Scientist: The target is a Campylobacter glycosyltransferase, or one domain of it: MHTNDKENINLYVGRLEEEKAVDVFIKALFCIQKDVLSKWKIIIAGEGSLKKNLMELAKNLNLHIDFVGYIEDLSFYYEKAKILCLCSKQEGLPIVLIEAAFYECARISSDYMGVSELIDDKNNGLLFKMGDFNDMALKISLLMQDENLRQEIVKKAKEKVESYKIEGVMKKWDELFDMIKTT

The starting design is a 94-residue minibinder: GKDKDKDKDKDKEVEKKRRKLRHDNIRALAIILLAANRKRAKLLEKAKNNDPDDNEKLFEEAMKSKEMYLKKYKEQKKKHEKELKEIEEEAKKQ

Computed backbone of the complex, before any changes:
Amino acid sequence: MHTNDKENINLYVGRLEEEKAVDVFIKALFCIQKDVLSKWKIIIAGEGSLKKNLMELAKNLNLHIDFVGYIEDLSFYYEKAKILCLCSKQEGLPIVLIEAAFYECARISSDYMGVSELIDDKNNGLLFKMGDFNDMALKISLLMQDENLRQEIVKKAKEKVESYKIEGVMKKWDELFDMIKTT
Amino acid sequence: GKDKDKDKDKDKEVEKKRRKLRHDNIRALAIILLAANRKRAKLLEKAKNNDPDDNEKLFEEAMKSKEMYLKKYKEQKKKHEKELKEIEEEAKKQ
Repeated sequence: MHTNDKENINLYVGRLEEEKAVDVFIKALFCIQKDVLSKWKIIIAGEGSLKKNLMELAKNLNLHIDFVGYIEDLSFYYEKAKILCLCSKQEGLPIVLIEAAFYECARISSDYMGVSELIDDKNNGLLFKMGDFNDMALKISLLMQDENLRQEIVKKAKEKVESYKIEGVMKKWDELFDMIKTT
Repeated sequence: GKDKDKDKDKDKEVEKKRRKLRHDNIRALAIILLAANRKRAKLLEKAKNNDPDDNEKLFEEAMKSKEMYLKKYKEQKKKHEKELKEIEEEAKKQ
């Protein structure tokens, strides 16, 4: 349990490539009321071909964002962050959403195809329409201002990923074998 | 004194190693278990599509996949336990 170590940090973790659409995140931050945003630290952890372009975008929008580069010990950031954002156009296995759930970061994600595997919208995370930085800004602003909602979402997300214990996963395999038998 | 400061630095370094190892293990287990769940879900969809000519092959594929992911999970747990033990033993030598 890391809730006592949490700070007002909104975190992005991942490569800085076109398919991650991190520019949507930065544009969303610009749309948030300044008195709300000013109480939060924004951290982008990662490297990629678009890093320079994203830093220039943040500068042009007069946003203070910490681009911290490659981080070997991500647990430090996960333990302190209250919100984790993912903006991707597509994902295969977005481990950061699973890690955020374990570390009790409230999760905001684009509605990329397949996201329902990890996020049940408004229950254990918030989804925004892919590419829609205005919609993302509404979701970020909501989580920045509503601690009770953050804590409820975090609790539900952690319950879901803890259900991925080996016993639970293997029990679901038994259901598969039963289905095959009753063809 | 300085000896107390060295003890604090040593404790912080050991705790940093434990935290990193815990994170690495969480990530590795999460990858294994989510991949297992995704494979199971794909096989379930094949079974629901009611392709009886494939049922025996499907059963065999499901058995092999389940065994593979269970093996990976057990190997990762053993790896984590070994690495954690090594960190604790090195801390005692100091």

How does it sit?

Colleague: Two helices make the interface. The first runs from the target's Tyr78 and Glu99, past Leu93 and Glu117, to Leu176 and Met179. The second lies along the target helix bearing Ile166, Trp173, Phe177 and Ile180. Every structure and outcome here comes from a computer prediction, with nothing measured in a lab.

Scientist: What does the binder mutation p.Phe59Tyr do?

Colleague: Phe59, on the second helix, rests against target Phe177 and Ile180. The candidate comes out level with the start, which remains the running best. Tyrosine keeps both contacts and reaches target Lys181, so the hydroxyl seems to be tolerated without helping.

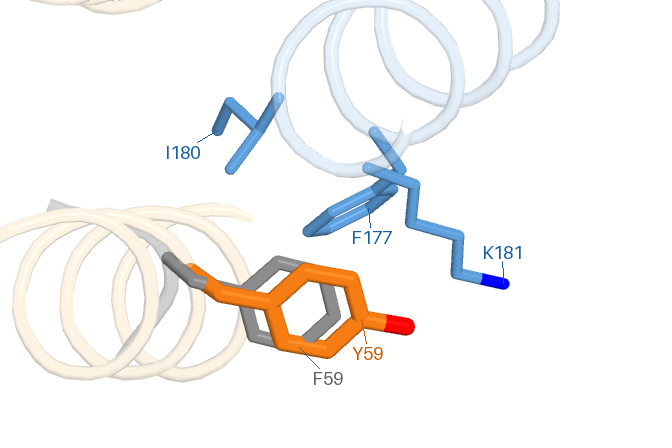
The p.Phe59Tyr site, with the old side chain gray, the new one orange and target Phe177, Ile180 and Lys181 blue. The close-ups each come from a single predicted structure, whose polar contacts are dashed; the text follows the consensus of the predictions, so the two can differ.

Scientist: And p.Arg27Met with p.Phe59Ile and p.Ser65Thr?

Colleague: Arg27, on the first helix, touches target Ile95 and forms a salt bridge with Glu99. On the second, Phe59 meets target Phe177 and Ile180, and Ser65 meets Trp173. The prediction is about even, so none is kept. Methionine lies against target Ile95, Ile98 and Glu99, isoleucine retains only Ile180, and threonine stays on Trp173. That salt bridge appears replaceable in this combination.

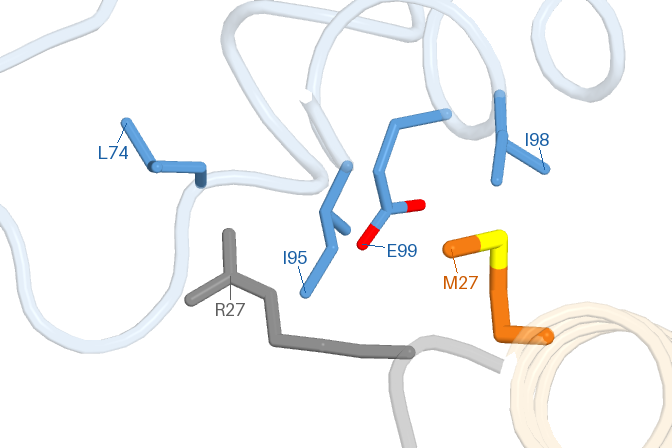
The p.Arg27Met site beside target Leu74, Ile95, Ile98 and Glu99.

Scientist: What about p.Asn50Leu?

Colleague: Asn50 sits in a binder loop with no lasting target contact. The candidate ties in silico and is set aside. Leucine finds no steady partner either, which probably explains the tie.

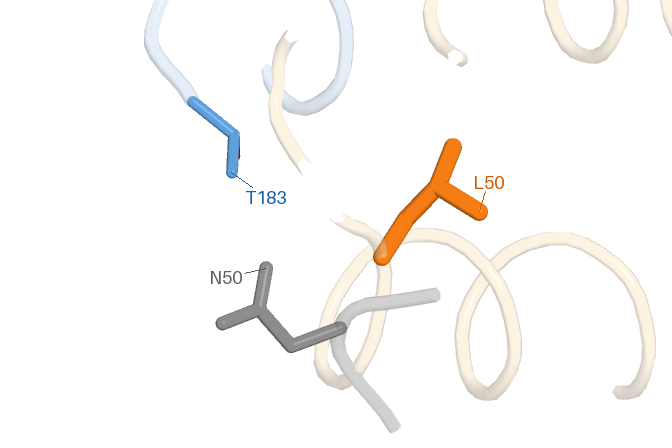
The p.Asn50Leu site, shown with target Thr183.

Scientist: How do p.Arg27Tyr and p.Leu70Asp fare?

Colleague: Arg27 contacts target Ile95 and Glu99, while Leu70, on the second helix, leans on target Ile166. The pair underperforms in silico and is dropped. Tyrosine keeps arginine's neighbours without the salt bridge, and aspartate only grazes target Ile166 and Met170. A charge beside those nonpolar side chains is a plausible cost, though neither mutation is tested alone.

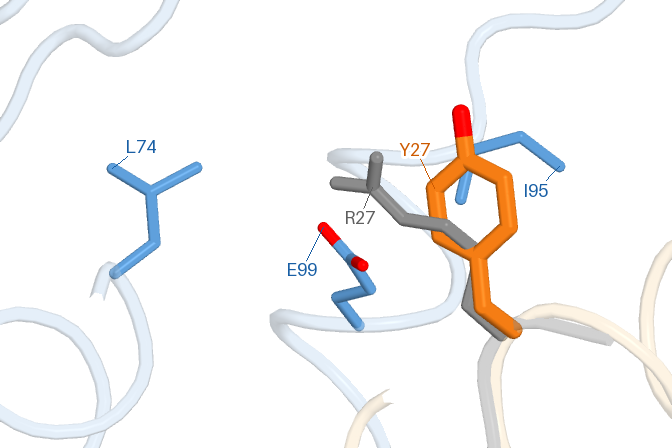
The p.Arg27Tyr site with target Leu74, Ile95 and Glu99.

Scientist: What happens with p.His23Phe and p.Leu44Ala?

Colleague: Both are on the first helix. His23 sits among target Leu74, Ser75, Tyr78, Glu99 and Tyr103, hydrogen bonding to the last two, and Leu44 touches target Leu176 and Met179. This candidate comes out ahead in the prediction and becomes the running best. Phenylalanine keeps the same neighbours without the hydrogen bonds. Alanine retains only Met179, which binder Ala47 now touches too. Those bonds seem dispensable, but the contacts don't reveal which mutation helps.

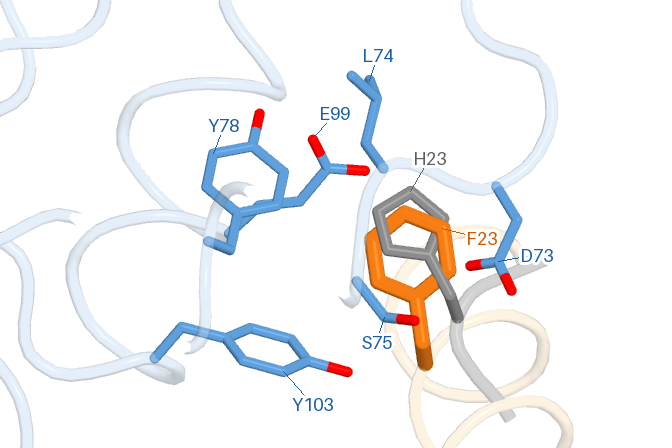
The p.His23Phe site among target Leu74, Ser75, Tyr78, Glu99 and Tyr103.

Scientist: From there, what of p.Phe23Tyr with p.Lys66Phe?

Colleague: Phe23 occupies the patch just described. Lys66, on the second helix, lies across target Met170, Trp173 and Phe177 and pairs with Asp174. The result is a predicted draw, and neither is kept. Tyrosine hydrogen bonds to target Glu99 but leaves Tyr103. Phe66 preserves lysine's packing without its salt bridge, suggesting that a ring can stand in for lysine's hydrocarbon stem.

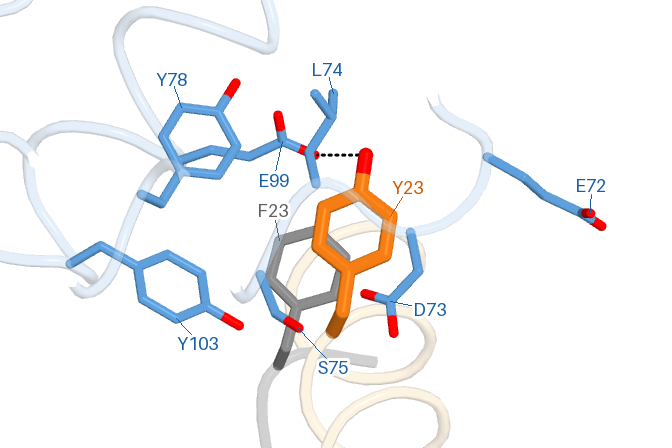
The p.Phe23Tyr site with target Leu74, Tyr78, Glu99 and Tyr103.

Scientist: And p.Arg19Glu with p.Leu34Ile?

Colleague: On the first helix, Arg19 only brushes target Glu79, while Leu34 meets Leu93 and Ile98. The prediction hardly moves, so the running best stands. Glutamate has no steady partner, and isoleucine adds target Glu117 and Tyr164. Binder Phe23 meanwhile loses target Leu74, Ser75 and Tyr78, so gains and losses may cancel.

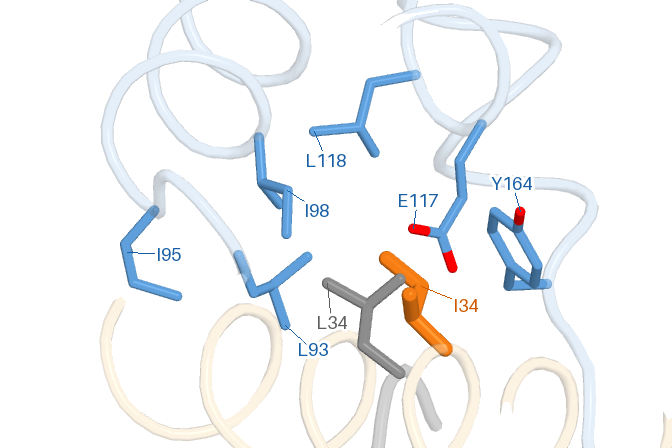
The p.Leu34Ile site with target Leu93, Ile98, Glu117 and Tyr164.

Scientist: What do p.Phe23Arg, p.Ala30Leu and p.Ala47Leu do together?

Colleague: Along the first helix, Phe23 sits in its patch, Ala30 touches target Ile95 and Ile98, and Ala47 touches Met179, with a backbone hydrogen bond to Thr183. The candidate finishes level in silico and isn't kept. Arginine trades the target's two tyrosines for a salt bridge with Glu99. Leu30 meets target Ile98, and Leu47 meets Met179, Ile180 and Thr183. In this company, position 23 apparently needn't be aromatic.

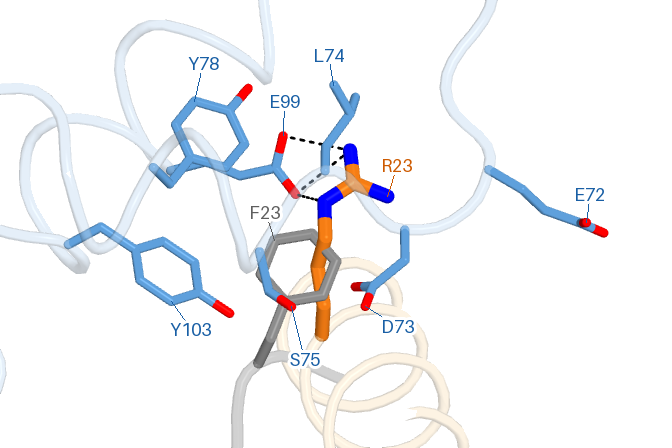
The p.Phe23Arg site with target Leu74, Ser75, Tyr78, Glu99 and Tyr103.

Scientist: How about p.Leu33Gly, p.Ala36Glu and p.Tyr73His?

Colleague: On the first helix, Leu33 nestles against target Tyr164, Ile166 and Val169, and Ala36 skims Val169 and Trp173. Binder Tyr73, on the second, touches target Ile166. The trio comes out behind in the prediction and is discarded. Glycine makes only faint contact, while glutamate and histidine keep their predecessors' neighbours. Losing leucine's packing and loosening the helix is a likely cause, though not an isolated one.

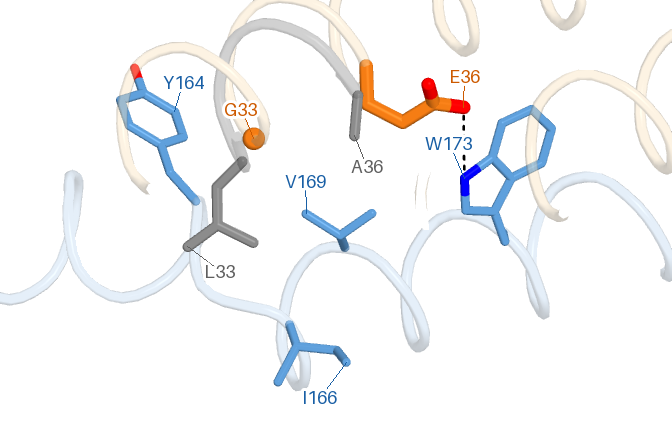
The p.Leu33Gly and p.Ala36Glu sites with target Tyr164, Ile166, Val169 and Trp173.

Scientist: And p.Arg22Lys, p.Ala62Lys and p.Tyr69Gly?

Colleague: Arg22, on the first helix, has no steady partner. On the second, Ala62 touches target Phe177 and Tyr69 grazes Trp173. This candidate falls far behind in the prediction and is dropped. It can't be placed reliably on the target, so there are no new contacts to read. A charge facing Phe177 or a glycine within the helix could be responsible.

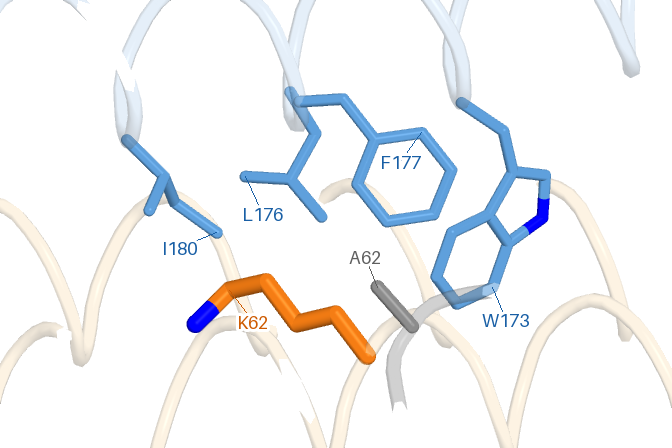
The p.Ala62Lys site with target Trp173, Leu176, Phe177 and Ile180.

Scientist: What does p.Ser65Val do?

Colleague: Ser65 lies against target Trp173. The mutation makes little difference in silico and isn't retained. Valine touches the same ring, as threonine does, so the hydroxyl looks unnecessary.

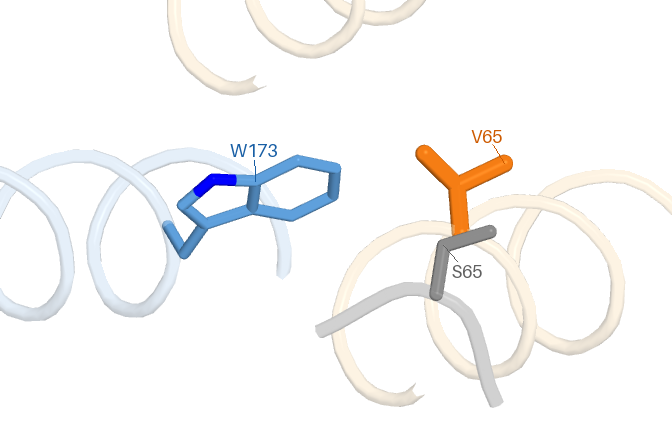
The p.Ser65Val site beside target Trp173.

Scientist: And p.Ala47Leu by itself?

Colleague: Ala47 has its contact with target Met179 and its backbone bond to Thr183. The candidate draws even in the prediction, so alanine stays. Leucine spans target Met179, Ile180 and Thr183, which shows that broader contact needn't improve a design.

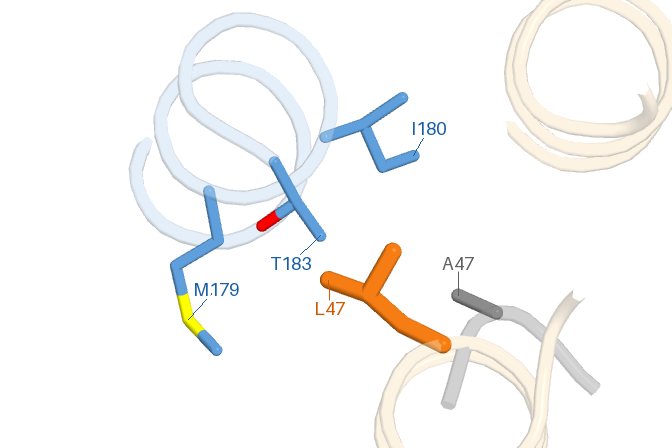
The p.Ala47Leu site with target Met179, Ile180 and Thr183.

Scientist: What about p.Leu43Asp, p.Ala47Phe and p.Ala62Phe?

Colleague: Leu43, on the first helix, touches target Trp173 and Leu176. Ala47 sits by target Met179 and Thr183, and Ala62 by Phe177. The candidate outperforms the running best in silico, and all three mutations carry forward. Aspartate hydrogen bonds to target Trp173. Phe47 covers target Leu176, Met179, Ile180 and Thr183, while Phe62 covers Leu176, Phe177 and Ile180. The rings plausibly fill space along this nonpolar helix face, but the credit belongs to the set.

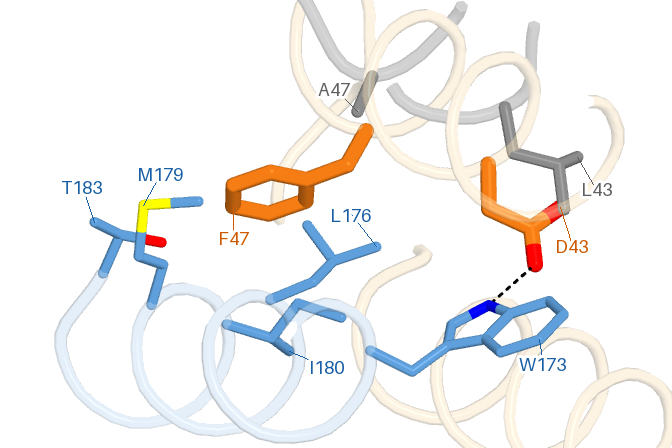
The p.Ala47Phe and p.Leu43Asp sites with target Trp173, Leu176, Met179, Ile180 and Thr183.

Scientist: How do p.Ala30Lys, p.Arg38Lys and p.Lys66Pro fare?

Colleague: Ala30 touches target Ile98, and Arg38, also on the first helix, brushes Gly92 and Leu93. Lys66 still spans target Met170, Trp173 and Phe177 and pairs with Asp174. The candidate underperforms by a wide margin in silico and is discarded. No dependable arrangement of the complex emerges. Proline may disrupt the second helix, and lysine may sit poorly against Ile98, but these are inferences.

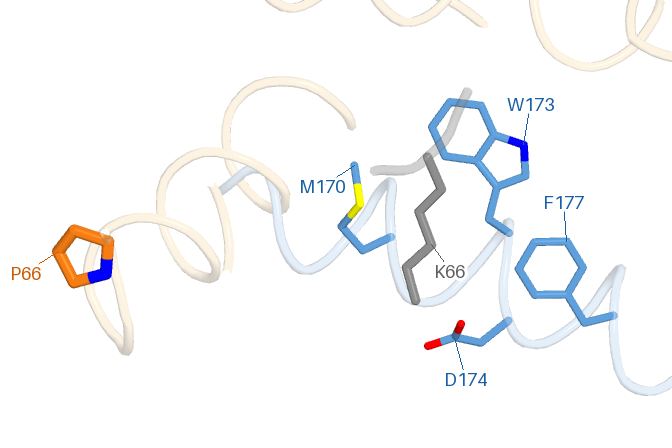
The p.Lys66Pro variant laid onto the earlier design's pose, with target Met170, Trp173, Asp174 and Phe177.

Scientist: And p.Ile26Arg?

Colleague: Ile26, on the first helix, rests on target Phe102 and Tyr103. The prediction puts this candidate ahead, making it the running best. Arginine keeps only Phe102. Elsewhere, binder Leu33 gains target Lys165, and binder Lys20 loses a salt bridge to target Glu72. The gain belongs to this mutation, though the contacts don't explain it.

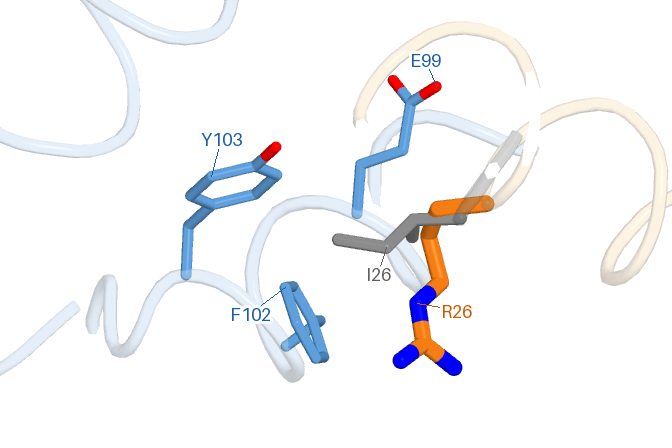
The p.Ile26Arg site with target Glu99, Phe102 and Tyr103.

Scientist: What does p.Arg38Met do?

Colleague: In the running best, Arg38 hydrogen bonds to the backbone of target Gly92 and forms a salt bridge with Glu117. The candidate comes out behind in the prediction, so arginine stays. Methionine simply leans on target Leu93. Losing the polar links probably accounts for the setback, since an uncharged side chain with no donor can replace neither.

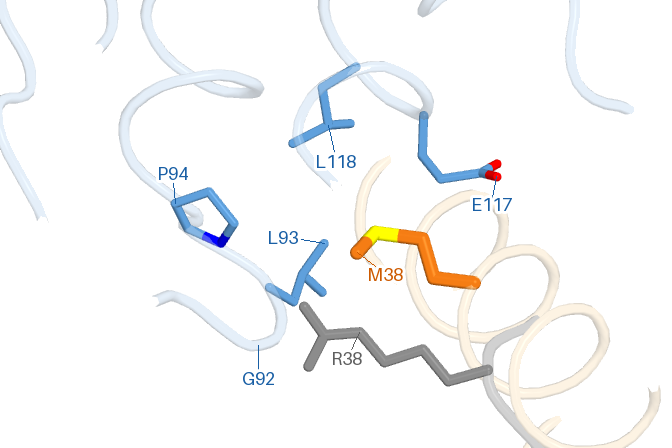
The p.Arg38Met site with target Gly92, Leu93 and Glu117.

Scientist: What about p.Lys20Leu, p.Arg40Ile and p.Phe59Trp?

Colleague: On the first helix, Lys20 touches target Glu72 and Asp73, and Arg40 touches Lys172 and Trp173. Phe59 now meets target Phe177 and Lys181. The candidate ties in silico and isn't adopted. Leucine and isoleucine keep the same partners, while tryptophan exchanges Lys181 for Ile180. Binder Asp43 loses its hydrogen bond, perhaps offsetting packing gained elsewhere.

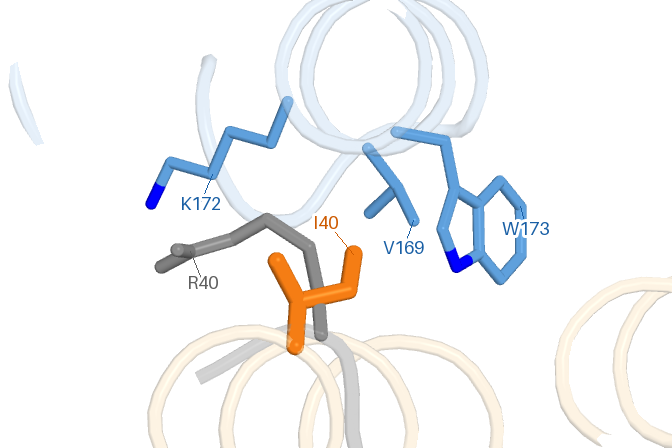
The p.Arg40Ile site with target Val169, Lys172 and Trp173.

Scientist: Which design is best overall?

Colleague: The one carrying p.His23Phe, p.Ile26Arg, p.Leu43Asp, p.Leu44Ala, p.Ala47Phe and p.Ala62Phe. It comes out far ahead of the start in the prediction, with a confidently modelled interface.

Its sequence is: GKDKDKDKDKDKEVEKKRRKLRFDNRRALAIILLAANRKRAKDAEKFKNNDPDDNEKLFEEFMKSKEMYLKKYKEQKKKHEKELKEIEEEAKKQ

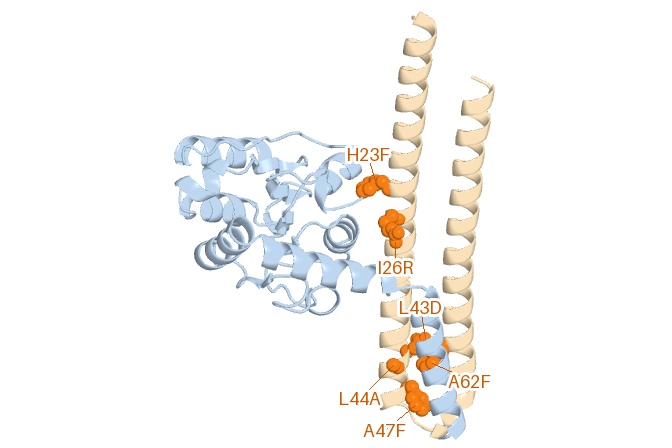
The whole final complex, with the target pale blue, the binder pale orange and side chains that differ from the start as orange spheres.

Scientist: So what does this target want from a binder?

Colleague: The predictions favor covering the target's nonpolar helix face from Trp173 to Ile180, using binder Phe47 and Phe62 together with Asp43 as a hydrogen bond partner for Trp173. They also favor binder Phe23, near target Tyr78 and Tyr103, in combination with Ala44, although tyrosine and arginine at 23 hold level alongside other mutations. Single mutations support two binder arginines: Arg26 against target Phe102, and Arg38 reaching Gly92 and Glu117.

Binder position 59 accepts several bulky side chains, and 65 accepts small ones. On the less certain evidence of combined mutations, the predictions favor keeping nonpolar side chains at binder positions 33 and 70, avoiding charge at 30, 62 and 70, and keeping glycine and proline out of the helices where they meet the target.